# Shaping an antibody interface against a DUF6894 protein

The target is a DUF6894 domain-containing protein from Microvirga, or possibly one domain of it: MPKYFFNIVLDGQSTLDGLGQPFPDEITARAHARHLTLLLADRCRDPMNSFVAVSGMDGRLIFKVAFQPSETQT

The starting antibody Fv, numbered sequentially along each chain, is: VH: EVQLVQSGGDLVQPGGSLRLSCAVSGFTYNDDLRTWVRQAPGRGLEWVSLIYDTGKARYADSVKGRFTISRDNSKNTLYLQMNSLRVEDTAVYYCARYALEGIDGEFRAYWGQGTLVTVSS VL: DIQMTQSPSALSASVGDRVTITCQASQDIDDDLNWYQQKPGKAPKLLIYDASILQTGVPSRFSGGGSGTDFTFTISSLQPEDIATYYCHQLYYRPWTFGQGTKVELK

Computed backbone of the complex, before any changes:
């Protein structure tokens, strides 16, 4: 299975994924990145500067997944 | 296998209080997100509250100010303190846990068995 | 709050029929949509997450698709054990809202 690297950027600060994780395809890798944003959302104060950057074995960026939008105003 | 075992459901009068518990058995990895979801008789599912592993919490407007979600990580247990109960709070309450689990990191959702809360005079 | 509208609210089908349920979000929710099965007296069970990804251990007759605002859930060949109520659930904006449910009954 292809290996994907999930680099987390929170409020402009990066945490690099040195190990990576295998997924069958890009669709499942994107789902994993989205779930990371879901689980870590309480750590995000600036969604415009926060995302998960997903790259392949060659180091090229494949896609980014933004952290969730602001909480509903209720 | 991770299991969520609920307790604390009861019949209470309007204005009363009740605390629900949801004990999580089994080993848990990584950050998780725990929630309460309720289902009034004959009705659909309604999200009530969530709590992050950090202890930060969020609430539906219908319960804000009356309900408090909490977690005790040393006992691996989720709580819902319900105060100022109203007839419309009558429902089966489910706890649920969302996590990325196992060596494959797959998204998983675990649900408790549900506990009935009845608010009636 | 994001409204999730399921169609139909109920349906009857025979064993072997293809069943399709739709879910419409009032705003773009990307792919942040789950499908749950709930049998009477039981907790909901996750079948599909992120609109199209089948949970491990769920039979392959279940599938999902769509993105943005329009989503579909399909049972390719209805089995007796599939009699249940099905819910869509968005996790894009808090509060995380559910569709109203679709009751699937055997004809």
């Amino acid at each position: 299975m292809p290996k994907y690297f999930f680099n987390i950027v929170l409020d402009g600060q990066s945490t690099l994924d040195g190990l990576g994780q295998p997924f069958p395809d890009e669709i499942t890798a994107r789902a994993h990145a989205r779930h990371l944003t879901l689980l870590l959302a309480d750590r995000c104060r600036d969604p415009m500067n926060s995302f998960v950057a997903v790259s392949g074995m060659d180091g090229r960026l494949i896609f980014k997944v933004a952290f969730q939008p602001s909480e509903t105003q209720t | 296998e991770v299991q969520l075992v609920q307790s604390g459901g009861d019949l209470v009068q309007p204005g009363g209080s009740l605390r629900l518990s949801c004990a999580v058995s089994g080993f848990t990895y990584n950050d998780d997100l725990r929630t309460w979801v309720r289902q009034a008789p004959g009705r659909g599912l309604e999200w009530v509250s969530l709590i992050y592993d950090t202890g930060k919490a969020r609430y539906a407007d219908s319960v804000k100010g009356r309900f408090t979600i909490s977690r005790d990580n040393s006992k691996n247990t989720l709580y819902l303190q319900m105060n100022s109960l109203r007839v419309e709070d009558t429902a089966v309450y489910y706890c649920a846990r969302y996590a990325l689990e196992g060596i494959d990191g797959e998204f998983r959702a675990y649900w408790g068995q549900g506990t009935l809360v009845t608010v009636s005079s | 709050d994001i409204q999730m509208t399921q169609s139909p609210s109920a349906l009857s089908a025979s064993v072997g029929d293809r069943v399709t349920i739709t879910c419409q979000a009032s705003q773009d929710i990307d792919d942040d949509l789950n499908w749950y099965q709930q049998k009477p007296g039981k907790a909901p069970k996750l079948l599909i997450y992120d609109a199209s990804i089948l949970q491990t251990g769920v039979p392959s007759r279940f599938s999902g698709g769509g993105s943005g605002t329009d989503f579909t859930f399909t049972i390719s060949s209805l089995q007796p054990e599939d009699i249940a109520t099905y819910y869509c659930h968005q996790l894009y904006y808090r509060p995380w809202t559910f569709g109203q449910g679709t009751k699937v009954e055997l004809k």

All structures and binding effects described here are computed predictions, and none has been measured.

## The light chain near target Arg34

The first variant has aspartate in place of light-chain Leu91, a CDR-L3 residue that makes a backbone hydrogen bond to target Gln68. This change is predicted to stabilize the complex greatly, and the variant becomes the running best. Asp91 gives up that hydrogen bond and forms a salt bridge with target Arg34. Elsewhere, heavy-chain Ile103 gains a backbone hydrogen bond to target Gln21, while light-chain Asp50 loses its packing against target His35. The likely source of the gain is charge pairing, which a carboxylate can offer the arginine and a leucine cannot.

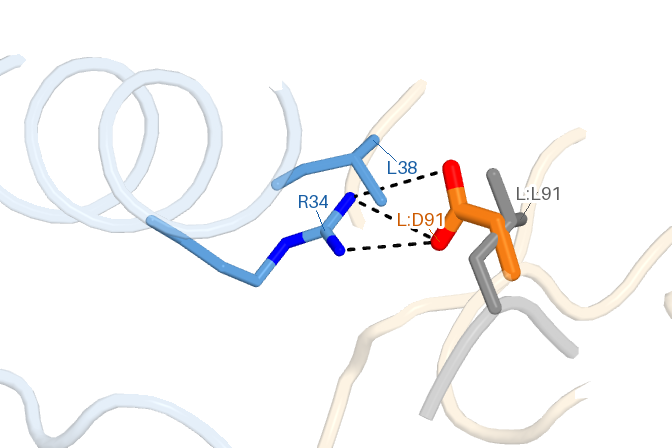
Aspartate in place of light-chain Leu91 near target Arg34 and Leu38, with the old side chain gray, the new one orange and the target's residues blue. Throughout, dashed lines are the polar contacts of just the one model drawn; a bond that most other predictions lack is treated as absent in the text.

## The helical face around target Leu38 and Leu39

Next, isoleucine in place of heavy-chain Leu33 comes with serine in place of heavy-chain Arg58 and glycine in place of light-chain Ser52. Leu33, in CDR-H1, lies against target Leu38 and Leu39. Arg58 has no lasting contact, and Ser52 only grazes target Ile27. Predicted stability stays about the same, so the changes are not kept. Ile33 meets the same leucines, Ser58 and Gly52 make no lasting contact, and heavy-chain Asp104 gains a backbone hydrogen bond to target Gln21. The set appears to preserve the packing while removing little of use.

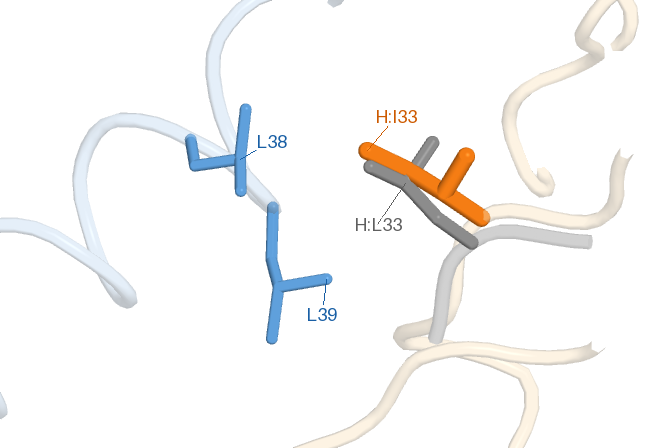
Isoleucine in place of heavy-chain Leu33, with target Leu38 and Leu39.

In CDR-H3, heavy-chain Phe107 rests against target His35. Tryptophan in its place is predicted to stabilize the complex and is carried into the running best. Trp107 still meets His35 and also reaches target Leu38 and Leu39, so the larger ring probably helps by burying more nonpolar helix surface. Elsewhere, heavy-chain Arg58 now lies against target Glu71 and forms a salt bridge with it.

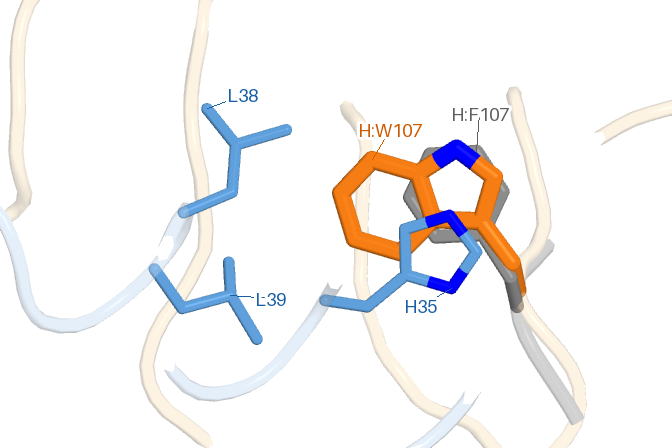
Tryptophan in place of heavy-chain Phe107, with target His35, Leu38 and Leu39.

## CDR-L3 and the target's C-terminal loop

Light-chain Tyr92 sits against target Gln68. With phenylalanine in its place, the complex is predicted to be about as stable as before, and the running best stands. Phe92 keeps the contact, which suggests that the tyrosine hydroxyl adds little.

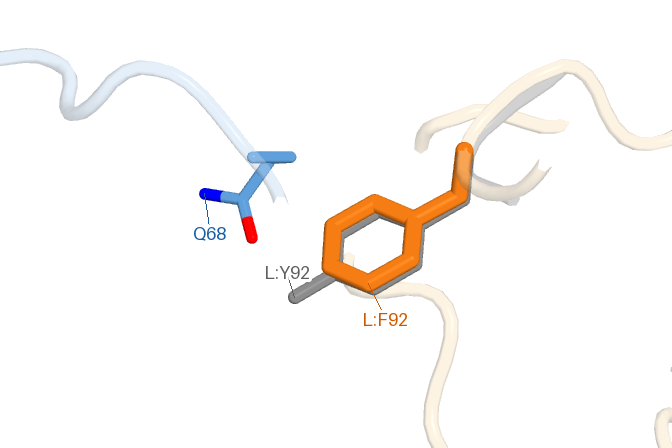
Phenylalanine in place of light-chain Tyr92, with target Gln68.

Its neighbor, light-chain Tyr93, leans on target Thr72. Glycine in its place has no clear predicted effect on stability and is not adopted. Gly93 makes no lasting contact with the target, so the ring's packing seems dispensable.

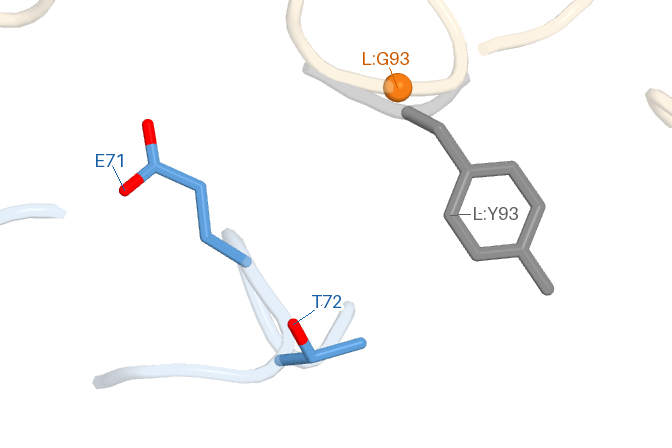
Glycine in place of light-chain Tyr93, near target Glu71 and Thr72.

Another variant has serine in place of light-chain Tyr93, the same residue that meets target Thr72. The prediction is again neutral, and tyrosine stays. Serine also lets go of the target. Together, the glycine and serine results suggest that a contact can be visible in a model yet contribute little.

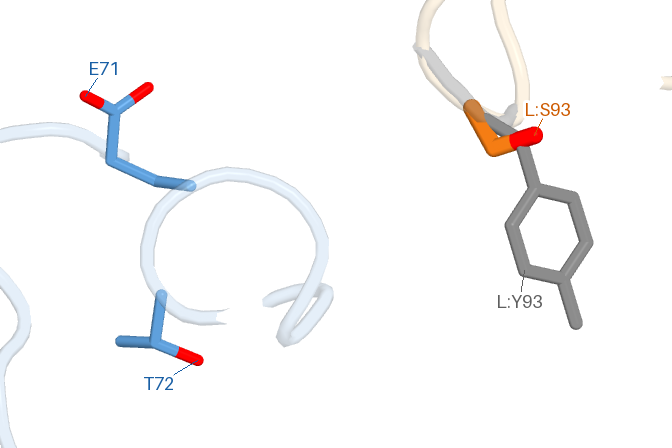
Serine in place of light-chain Tyr93, near target Glu71 and Thr72.

## Across the heavy-chain loops

Heavy-chain Ile103, in CDR-H3, makes a backbone hydrogen bond to target Gln21. Arginine in its place is predicted neither to stabilize nor to destabilize the complex appreciably, and it is not kept. Arg103 makes the same bond. Because that bond uses the main chain, a very different side chain can probably be accommodated.

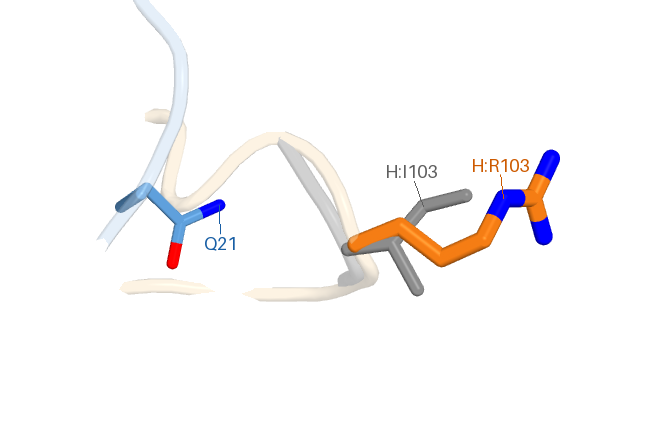
Arginine in place of heavy-chain Ile103, with target Gln21.

Isoleucine in place of heavy-chain Leu33 now appears alone, where the running best has leucine against target Leu38. Predicted stability hardly moves, so leucine remains. Ile33 touches both target Leu38 and Leu39, but the two isomers, alike in size and hydrophobicity, seem to serve equally well.

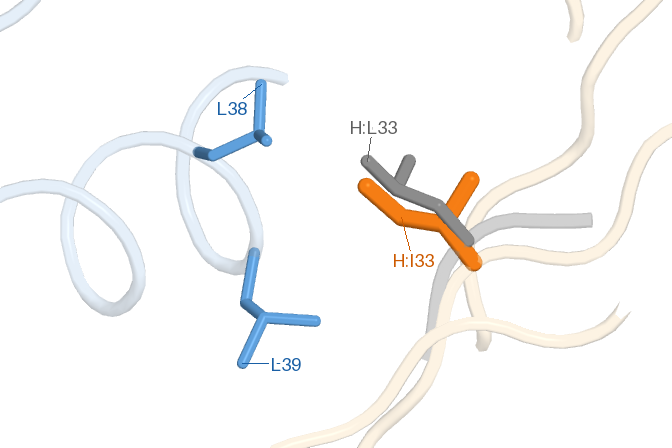
Isoleucine in place of heavy-chain Leu33 as a single change, with target Leu38 and Leu39.

In CDR-H2, heavy-chain Arg58 lies along target Glu71 and pairs with its charge. Leucine in its place leaves the complex about as stable in the prediction and is not adopted. Leu58 loses the salt bridge and only brushes target Gln73. An ion pair on a loop near the target's end may be too exposed or mobile to matter much.

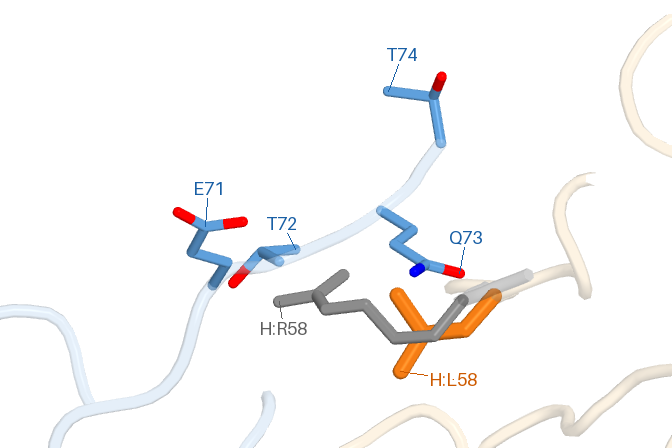
Leucine in place of heavy-chain Arg58, near target Glu71, Thr72, Gln73 and Thr74.

## The rim and center of the interface

One variant combines glycine in place of heavy-chain Asp32, threonine in place of heavy-chain Asp104, and isoleucine in place of light-chain Arg94. Asp32 grazes target Leu39, and Asp104 grazes target Gln21 and Phe23. Arg94 lies against target Glu71, hydrogen-bonds to the backbone of target Ser70, and shares a main-chain hydrogen bond with target Thr72. The combination is predicted to stabilize the complex and becomes the running best.

Gly32 and Thr104 remain light contacts, with Thr104 also brushing target Pro22. Ile94 keeps the packing against Glu71 but loses the hydrogen bonds. Heavy-chain Thr54 gains contact with target Arg43, while heavy-chain Asp31 loses its salt bridge to it. These contacts do not explain the gain, and no single change can take the credit.

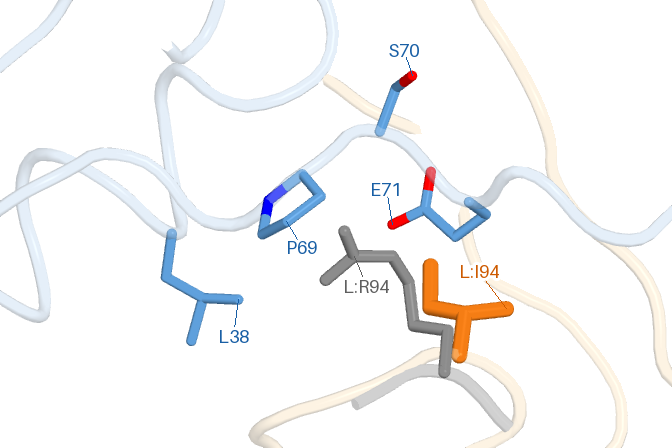
Isoleucine in place of light-chain Arg94, near target Leu38, Pro69, Ser70 and Glu71.

The next variant has glycine in place of heavy-chain Leu33, methionine in place of heavy-chain Arg58, and leucine in place of light-chain Asp50. At this stage, Leu33 only skims target Leu38 and Leu39, and Arg58 skims target Glu71. Asp50, in CDR-L2, rests against target Ala31, forms a salt bridge with target Arg34 and hydrogen-bonds to target His35. Together the changes are predicted to destabilize the complex severely, and they are discarded. The variant cannot be placed reliably on the target, so its contacts are unknown. Losing the Asp50 carboxylate is a plausible cause, as is a gap left by Gly33, but their effects cannot be separated.

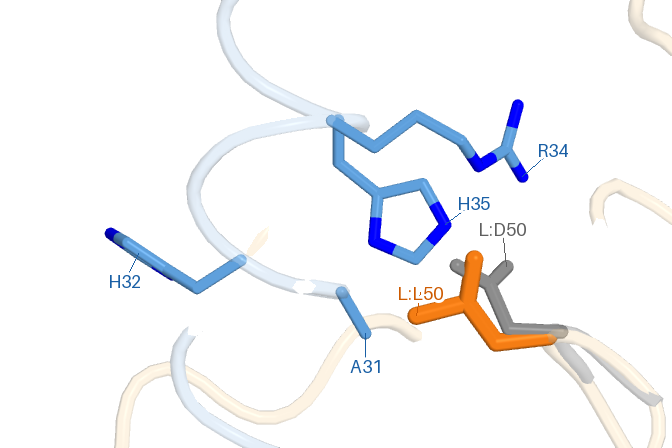
Leucine in place of light-chain Asp50, laid onto the running best's pose beside target Ala31, His32, Arg34 and His35.

## Around target Gln21, Gln68 and Glu71

Heavy-chain Thr104 lightly touches target Gln21, Pro22 and Phe23. Glutamine in its place is predicted to destabilize the complex, so threonine stays. Gln104 brushes the same residues and target Met1, while heavy-chain Thr54 loses its packing against target Arg43. The contacts give no clear reason, though a longer, more flexible side chain may suit this spot less well.

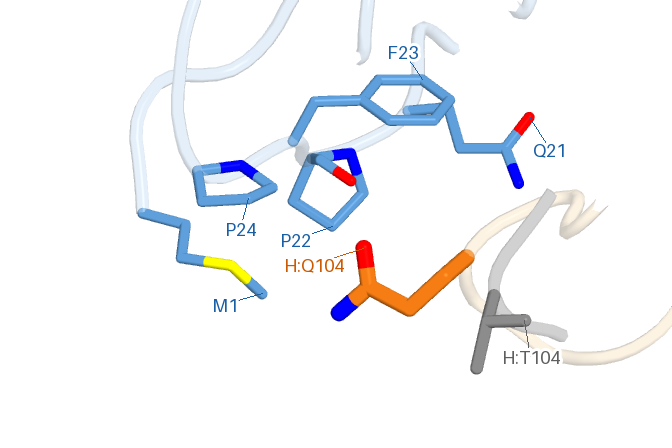
Glutamine in place of heavy-chain Thr104, near target Met1, Gln21, Pro22, Phe23 and Pro24.

Lysine in place of heavy-chain Arg58 alters a residue that now just reaches target Glu71. The predicted effect is negligible, and the running best is unchanged. Lys58 makes no lasting contact, although light-chain Tyr93 comes to rest against Glu71. As with leucine, the result suggests that position 58 bears little load.

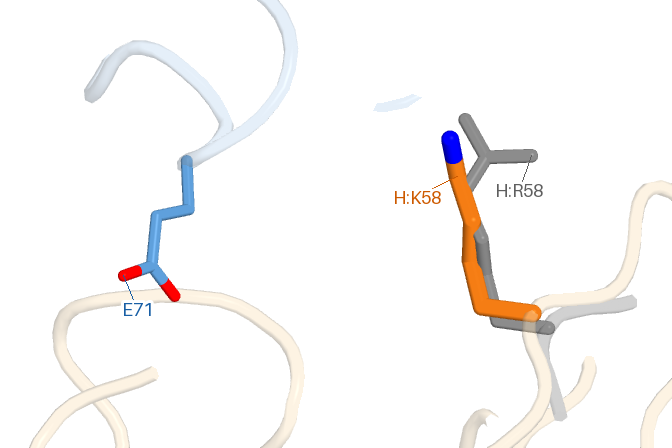
Lysine in place of heavy-chain Arg58, near target Glu71.

Light-chain Tyr92 now hydrogen-bonds to target Gln68 as well as lying against it. Lysine in its place gives much the same predicted stability and is not kept. Lys92 retains the packing without the hydrogen bond. Taken with phenylalanine, this implies that neither the hydroxyl nor the ring is essential.

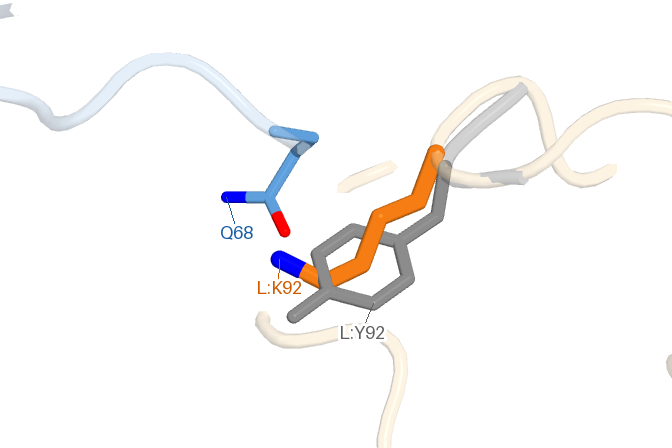
Lysine in place of light-chain Tyr92, with target Gln68.

## The helix from target His32 to Leu39

Heavy-chain Gly105, in CDR-H3, makes a backbone hydrogen bond to target His32. A variant with valine in its place is predicted to destabilize the complex and is set aside. Val105 presses against target Gln21 and His32, but the hydrogen bond disappears, and heavy-chain Leu100 loses contact with target Leu36. Glycine probably allows a close approach or backbone shape that branched valine disturbs.

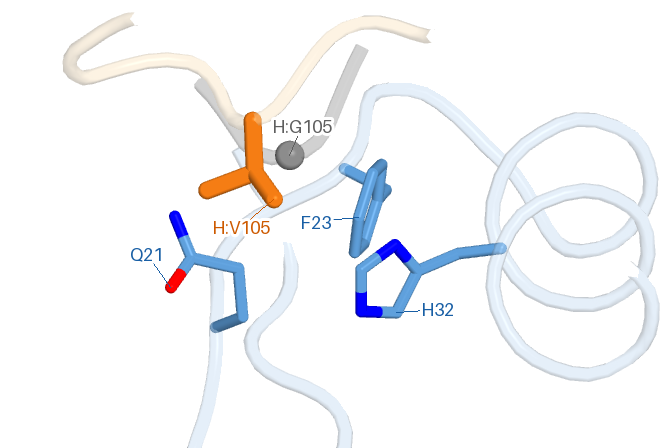
Valine in place of heavy-chain Gly105, with target Gln21, Phe23 and His32.

Tyrosine in place of heavy-chain Leu33 changes the residue that skims target Leu38 and Leu39. A large destabilization of the complex is predicted, and leucine stays. No trustworthy binding pose emerges for this variant. Since isoleucine is tolerated, the likely problem is a bulky ring with a polar tip in a space suited to a mid-sized aliphatic group.

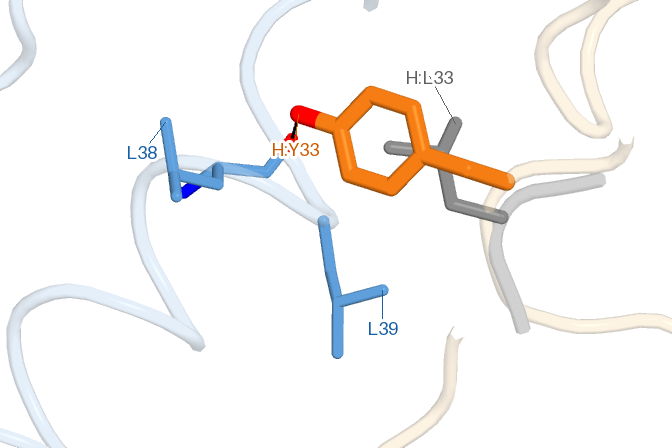
Tyrosine in place of heavy-chain Leu33, with target Leu38 and Leu39.

In the light chain, tryptophan in place of Asp32 comes with alanine in place of both Asp91 and Ile94. Both aspartates form salt bridges with target Arg34, Asp32 also lies against it, and Ile94 meets target Glu71. This variant is predicted to destabilize the complex and is not adopted.

Trp32 spreads over target Arg34, His35, Leu38 and Gln68, while Ala91 grazes Leu38 and Ala94 has no lasting contact. Light-chain Asp30 and Asp31 take up salt bridges with Arg34. However, light-chain Asp50 loses its contact with target Ala31, Ile53 its contact with target Thr28, and Tyr92 its hydrogen bond to target Gln68. The new interactions probably fail to replace the original charge pairs, though no one change is isolated.

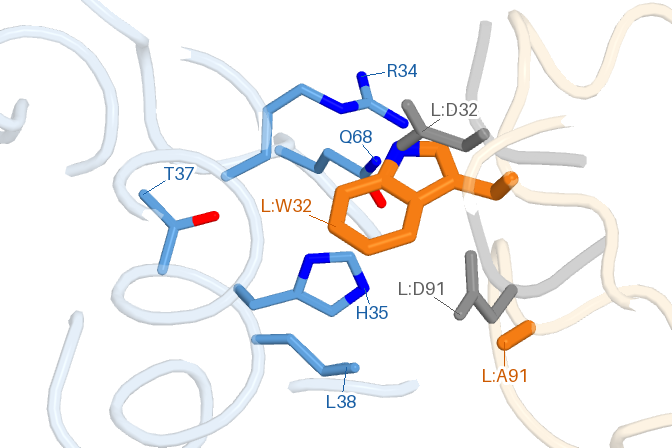
Tryptophan in place of light-chain Asp32 and alanine in place of light-chain Asp91, with target Arg34, His35, Thr37, Leu38 and Gln68.

## The resulting interface

The best design overall is: VH: EVQLVQSGGDLVQPGGSLRLSCAVSGFTYNDGLRTWVRQAPGRGLEWVSLIYDTGKARYADSVKGRFTISRDNSKNTLYLQMNSLRVEDTAVYYCARYALEGITGEWRAYWGQGTLVTVSS VL: DIQMTQSPSALSASVGDRVTITCQASQDIDDDLNWYQQKPGKAPKLLIYDASILQTGVPSRFSGGGSGTDFTFTISSLQPEDIATYYCHQDYYIPWTFGQGTKVELK

It differs from the start at heavy-chain Gly32, Thr104 and Trp107 and light-chain Asp91 and Ile94. Its interface is modelled with confidence, and the complex is predicted to be far more stable than the starting one.

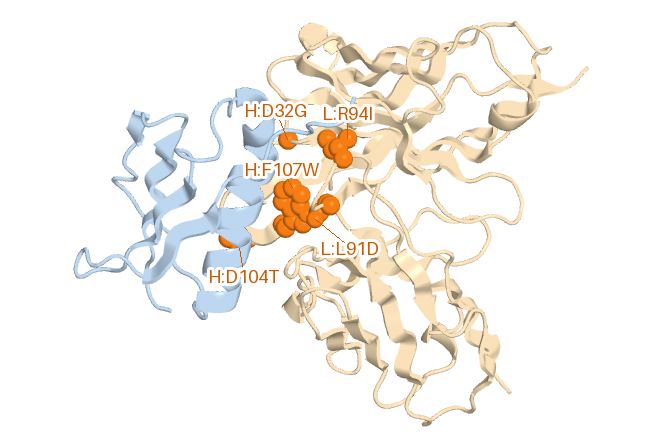
The whole final complex, with the target pale blue, the binder pale orange and side chains that differ from the start as orange spheres.

The predictions favor acidic side chains around target Arg34, supplied by light-chain Asp32, Asp50 and Asp91, with the clearest evidence for Asp91. They also favor broad nonpolar cover of target His35, Leu38 and Leu39, from heavy-chain Trp107 alongside heavy-chain Leu100 and light-chain Trp96. Heavy-chain Tyr52, Asp53, Thr54 and Lys56 meet target Ala41, Asp42 and Arg43 in the model, but they are untested.

Close fit matters too. The predictions prefer leucine or isoleucine to tyrosine at heavy-chain 33, threonine to glutamine at heavy-chain 104, and glycine to valine at heavy-chain 105. Heavy-chain 58 and 103 and light-chain 92 and 93 tolerate the changes tried but gain nothing clear. What the predictions argue against is extra bulk at the close-fitting positions and, less certainly, trading the carboxylates around target Arg34 for nonpolar groups.